User: The target is a bacterial thioesterase: MIWSPARSYPQTPGDQASGVSSTGVDEEHHLQAGLSAEITLTVAESDTAIALGSGDVPVLATPRLVALCEEATVAAMAGQIPEGSTSVGIRVEIEHMKPSVVGETVVARATLVDVDARRLQFTTTVADANGAAIAVARVWRVVVERDRFLDR

The starting minibinder is: MKKKKMTAEEIMKDTMGNFKPMKRVIRRLRKEGRISEKEEEAMLEAAMEFFMAALKKRLKQQQ

Here is the predicted structure of the unmutated complex.
Amino acid sequence: MIWSPARSYPQTPGDQASGVSSTGVDEEHHLQAGLSAEITLTVAESDTAIALGSGDVPVLATPRLVALCEEATVAAMAGQIPEGSTSVGIRVEIEHMKPSVVGETVVARATLVDVDARRLQFTTTVADANGAAIAVARVWRVVVERDRFLDR
Amino acid sequence: MKKKKMTAEEIMKDTMGNFKPMKRVIRRLRKEGRISEKEEEAMLEAAMEFFMAALKKRLKQQQ
């Protein structure tokens, strides 16, 4: 049935009916420490250092791994900010510990660890199918109004 | 040719062997002041979940 979505951020009448008006800004980002998500990547030739121009070895490129870590942070935020808002990455620190060859599968898990107004700080841990360490990362994102950011 | 099928004990030992290096790196980053206590806690929790998932999957495939 439904596993845990009802607890994550339900639209229960008792919690939201009375406080929706001027407090909508606070509820516009239901971002609380502990939000998490996983993203899986099976390394393709297009993901390699050769393909991305970041090296000359046919292994998962560090820039692609950074993108995977950011994808996981986006997934962790899914449904937690209003439609008129988005988030942008502003800083990444990564330890890329083990190469991954084409055909290998890696999983990135991001966790929101700090919320300071519109500034978000995540950790991301990446492992292969056997639980071996691939990377750990710190990712910072900022919630922005979509139209204002794009200057439309 | 193909590798011999691992026993449950070999799978547990191998999977634990994968987890220990991850824990060691996270602990080192904390000791070096490169991550906060909250970040360390989140990273260790994720590492444990990866270990548990890998162990469960690999033991299931043994059957």

Expert: All structures and binding effects here are computed estimates, untested by experiment.

User: The first step makes M22F and V25L in binder helix 1. M22 touches target T125, A127 and A133, and V25 touches target M97. Claim: the variant and the starting design bind about equally. True or false?

Expert: False; the variant is predicted to bind better, and both replacements are kept. F22 retains target T125 and A133, while L25 reaches V136 as well as M97, although binder L29 leaves target E95. The larger hydrophobic side chains may cover this surface more fully.

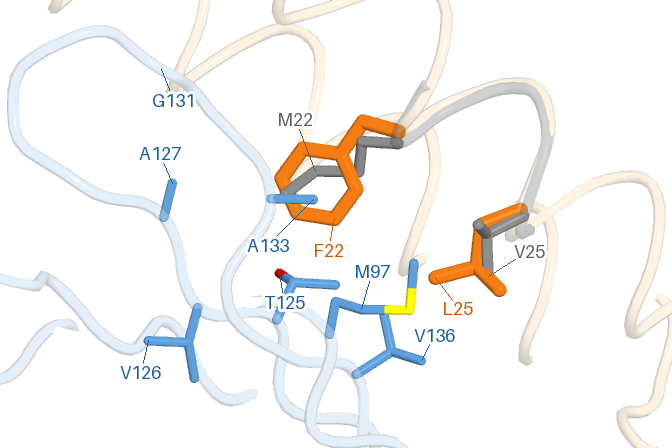
M22F and V25L overlaid near target M97, T125, A133 and V136, with old side chains gray, new ones orange and target residues blue. Throughout, dashed lines are the polar contacts of just the one model drawn; the text follows the consensus of the predictions, so the two can differ.

User: Binder loop residue R34 forms a salt bridge with target E95. In helix 2, E39 pairs with target R138 and hydrogen-bonds to Q121, while binder E45 has no steady partner. Rate R34E, E39D and E45R: helps, hurts, or neutral?

Expert: Hurts badly, by prediction, and no reliable pose emerges. E34 would put a negative charge near target E95, and the shorter D39 may not reach its partners, but their effects cannot be separated.

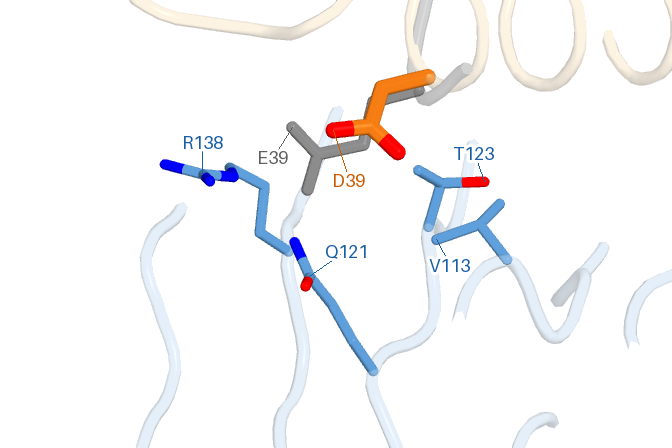
E39D laid onto the earlier pose, near target Q121, T123 and R138.

User: Next come M16Y, N18Y and F50H. M16 has no steady contact, N18 hydrogen-bonds to the target's N130 backbone, and F50 in helix 2 lies against target V107, R109 and T125 through A127. Does the variant gain or lose affinity?

Expert: It gains predicted affinity and becomes the best design so far. H50 hydrogen-bonds to both the side chain and backbone of target T125, Y18 rests on target N130 and A132, and Y16 finds no partner. Histidine plausibly suits this strand by combining a flat ring with polar atoms, though the gain belongs to the whole set.

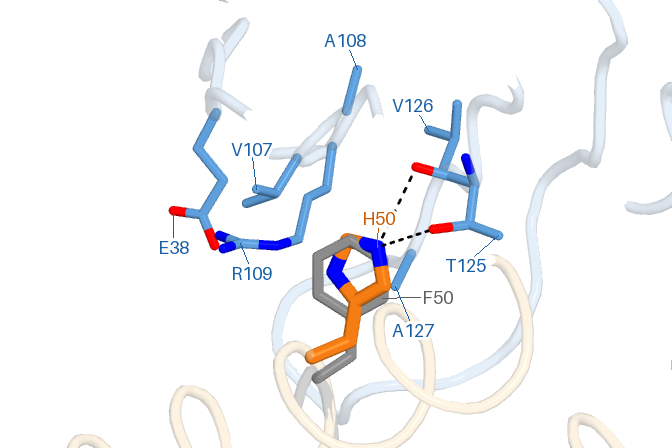
F50H beside target V107, T125 and A127.

User: Neither M48 nor K57, in binder helix 2, steadily contacts the target. After M48G and K57A, does the binder bind more or less avidly?

Expert: Far less avidly, the model suggests. The binder sits differently, with G48 grazing target R138 and A57 still free. The contacts explain little, but glycine's flexibility may destabilize the helix.

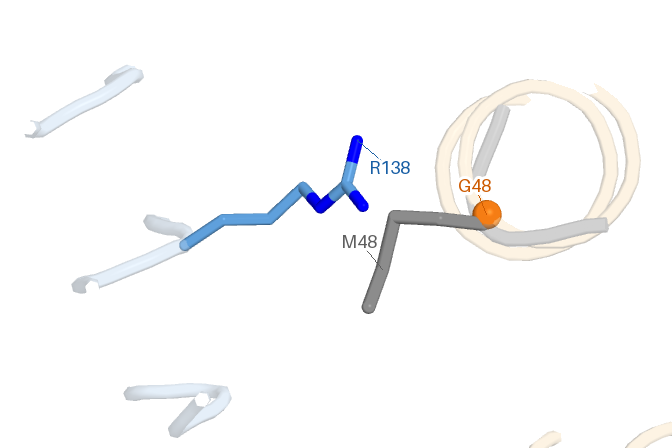
M48G near target R138, with the old binder laid onto the new pose.

User: L25F and E39V alter binder L25, which touches target M97, and binder E39, which engages target Q121, T123 and R138. Claim: this variant and the best design so far bind about equally. True or false?

Expert: False; predicted binding is much worse. F25 touches target E95, M97 and V136, but V39 meets only target D114, and binder R34 loses its salt bridge. Extra hydrophobic contact probably cannot make up for two lost charge pairs.

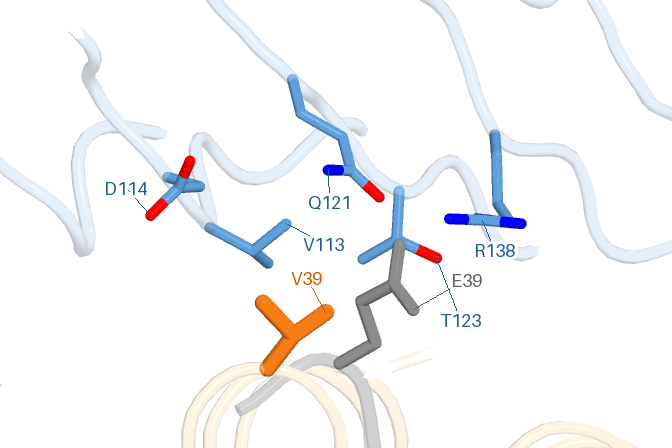
E39V among target D114, Q121, T123 and R138.

User: Binder Y18 and A54 both touch the target loop at N130, and binder E39 pairs with target R138. Rate Y18Q, E39Y and A54Y: helps, hurts, or neutral?

Expert: Hurts greatly in the prediction, leaving the pose too uncertain to read contacts. Losing the charge at 39 is a plausible cause, and Y54 might also crowd the loop.

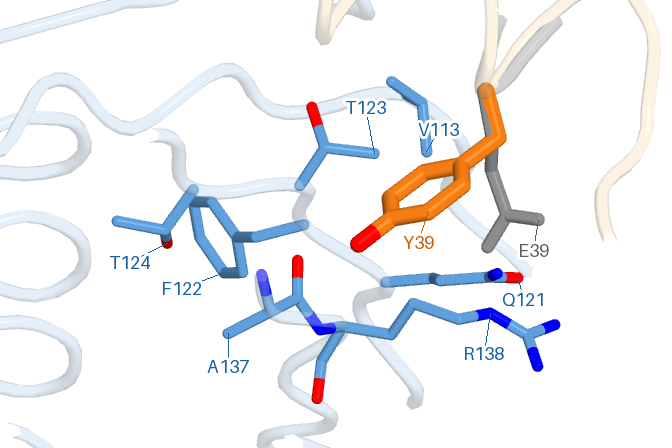
E39Y laid onto the earlier pose, near target Q121, T123 and R138.

User: Consider Y18K, K38Y and M43I. Y18 touches target N130 and A132. In helix 2, K38 forms a salt bridge with target D114, and M43 touches target T123, T125 and V136. Is affinity gained or lost?

Expert: Computed affinity is lost. The binder adopts another pose, where none of the new residues makes steady contact. The missing salt bridge may matter, and branched isoleucine may fit less well than flexible methionine.

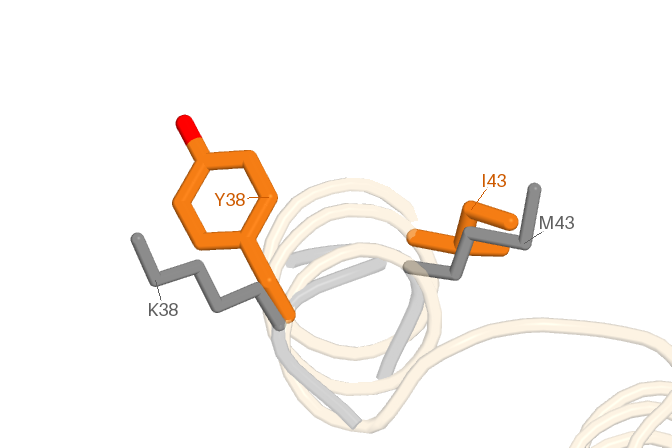
M43I and K38Y, with the old binder laid onto the new pose.

User: K38F, M43V and A47L change those same two helix 2 residues, plus A47, which just brushes target T125. Is binding more or less avid?

Expert: Less avid, as modelled. Again the pose changes, and none of the three has a steady partner. The repeat suggests that K38, M43 or both help position the helix.

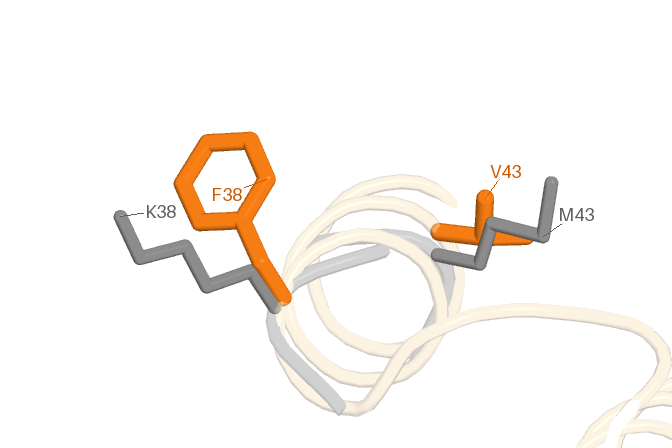
M43V and K38F, with the old binder laid onto the new pose.

User: Now take Y18R and A46S. Y18 lies on target N130 and A132, and A46 in helix 2 on target R109 and T125. Claim: binding stays about equal. True or false?

Expert: False; the variant is predicted to bind better, and both replacements carry forward. Those contacts persist, while S46 adds a hydrogen bond to target T125 and the R18 backbone bonds to the target's A133 backbone. Binder F22 also gains target V126, A127 and V136. Serine may help by supplying a hydroxyl with little added bulk.

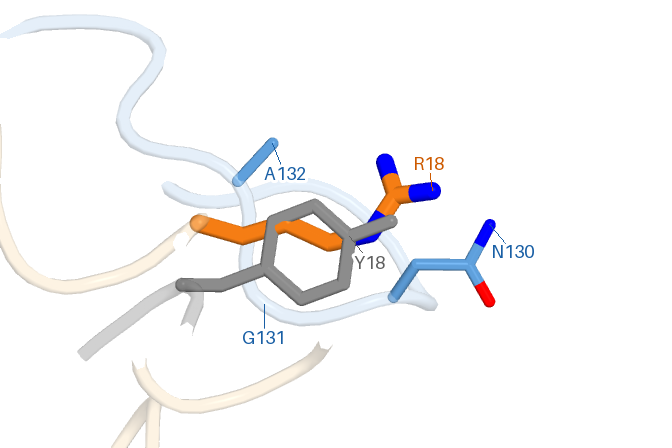
Y18R beside target N130, G131 and A132.

User: Binder F19 grazes target G131, E49 touches target R109, and R58 touches target N130. Rate F19Y, E49L and R58K: helps, hurts, or neutral?

Expert: Hurts, according to the prediction. Y19 has no steady contact, L49 stays on target R109, and K58 hydrogen-bonds to target N130. However, binder R18 loses its backbone bond, and F22 leaves target V126 and A127. Those losses, or removing a negative charge beside R109, may outweigh the new bond.

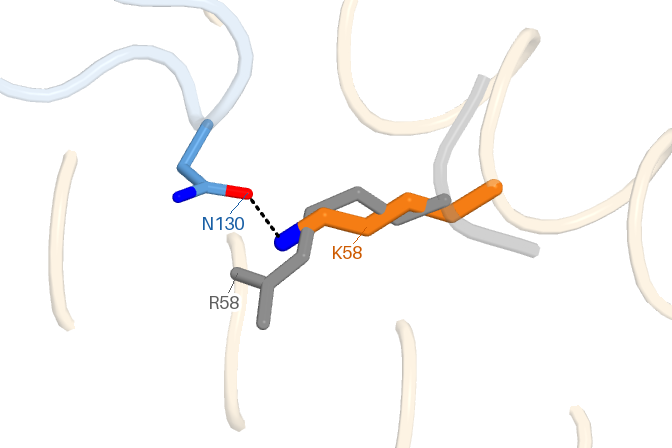
R58K beside target N130.

User: Binder R18 holds the target loop around A132, F22 spans the target patch from T125 to V136, and H50 bonds to target T125. Do R18D, F22M and H50T gain or lose affinity?

Expert: They lose a great deal of predicted affinity. D18 keeps only target A132, M22 keeps target A133 and V136, and T50 merely skims target A127 and G131. Removing both rings probably leaves the surface around T125 poorly covered.

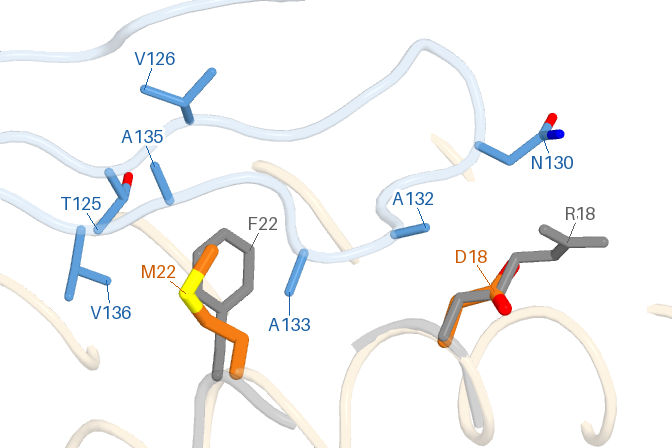
F22M and R18D near target T125, A132, A133 and V136.

User: R18H, E39D and H50D replace the binder's partners for target N130, R138 and T125, respectively. Does it then bind more or less avidly?

Expert: Much less avidly, by prediction. The pose shifts: H18 and D50 meet target W3, D50 pairs with target R7, and D39 has no steady contact. Aspartate seems a poor substitute for glutamate's reach or histidine's ring.

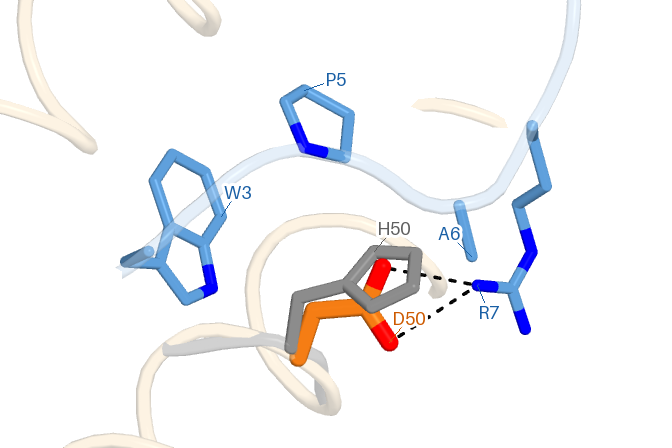
H50D near target W3 and R7, with the old binder laid onto the new pose.

User: Binder S46 and H50 both hydrogen-bond to target T125. Claim: with S46N and H50Y, binding about equals that of the best design so far. True or false?

Expert: False; modelled binding is far worse. Yet N46 hydrogen-bonds to target T111, and Y50 to the target backbone at V107, R109 and T125, so the contacts do not readily explain it. The larger residues may disturb the fit, since binder F22 loses touch with T125.

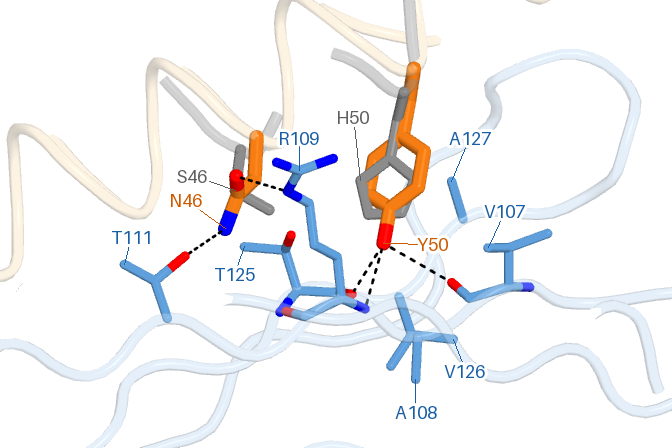
H50Y and S46N near target V107, R109, T111 and T125.

User: Binder R18 touches target N130 and A132, and R34 pairs with target E95. Rate R18S and R34E: helps, hurts, or neutral?

Expert: Hurts, in the model. Both positions keep their backbone hydrogen bonds, but S18 leaves target N130 and E34 loses the salt bridge. The long, positive side chains apparently contribute something at one or both sites.

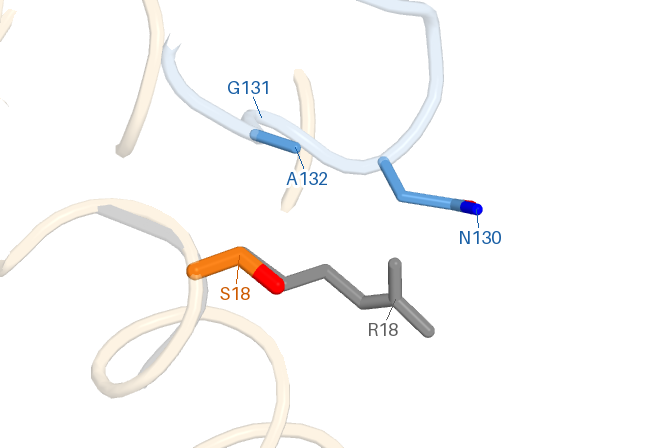
R18S beside target N130, G131 and A132.

User: In binder helix 2, A42 touches target T111, and S46 sits against target R109 and T125. With A42L and S46Y, is affinity gained or lost?

Expert: Predicted affinity is lost. The binder lies differently, with neither new residue in steady contact. This side of the helix probably sits too close to the target's strands for so much bulk.

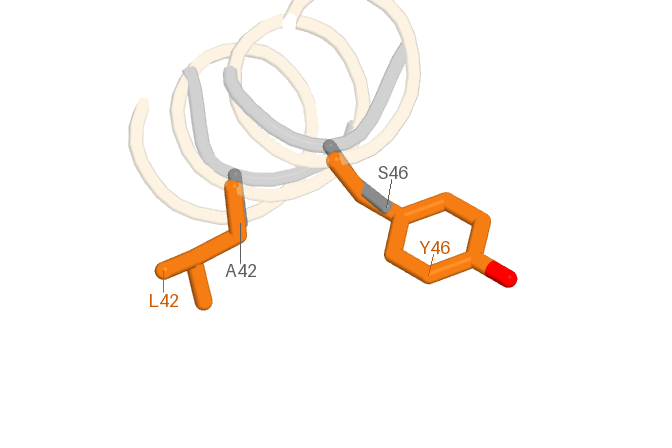
S46Y and A42L, with the old binder laid onto the new pose.

User: Binder S46 and H50 bond to target T125, and R58 touches target N130. After S46Q, H50F and R58V, is binding more or less avid?

Expert: Far less avid, the prediction says. Q46 hydrogen-bonds to target R109, T111 and T123, F50 regains the contacts it has in the starting design, and V58 has no steady partner. Losing the hydrogen bonds to target T125 may be costly, though binder R18 also rearranges on the loop.

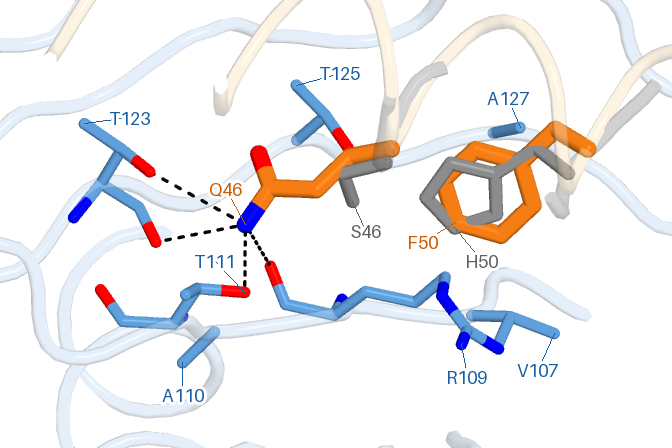
H50F and S46Q near target R109, T111, T123 and T125.

User: Which design is best overall?

Expert: The one carrying M16Y, N18R, M22F, V25L, A46S and F50H, predicted to bind far better than the start, with a confidently modelled interface: MKKKKMTAEEIMKDTYGRFKPFKRLIRRLRKEGRISEKEEEAMLESAMEHFMAALKKRLKQQQ

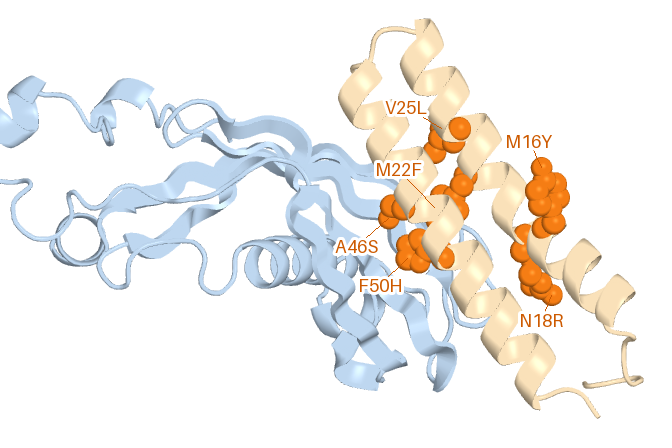
The whole complex, with the target pale blue, the binder pale orange and side chains that differ from the start as orange spheres.

User: What does this target want from a binder?

Expert: The predictions favor hydrophobic F22 and L25 over the target surface around M97, A127 and V136, and a small polar S46 with a polar ring at H50, both hydrogen-bonding to target T125. They also favor matched charges, with binder R34 against target E95 and binder E39 against target R138, along with R18 on the target's N130 loop, a small A42 and a flexible M43.

They disfavor shortening or neutralizing binder E39, reversing the charge at 34, adding bulk at 42 or 46, branching at 43, replacing H50 and putting glycine within helix 2. Every step combines replacements, so each preference for a single position is an inference.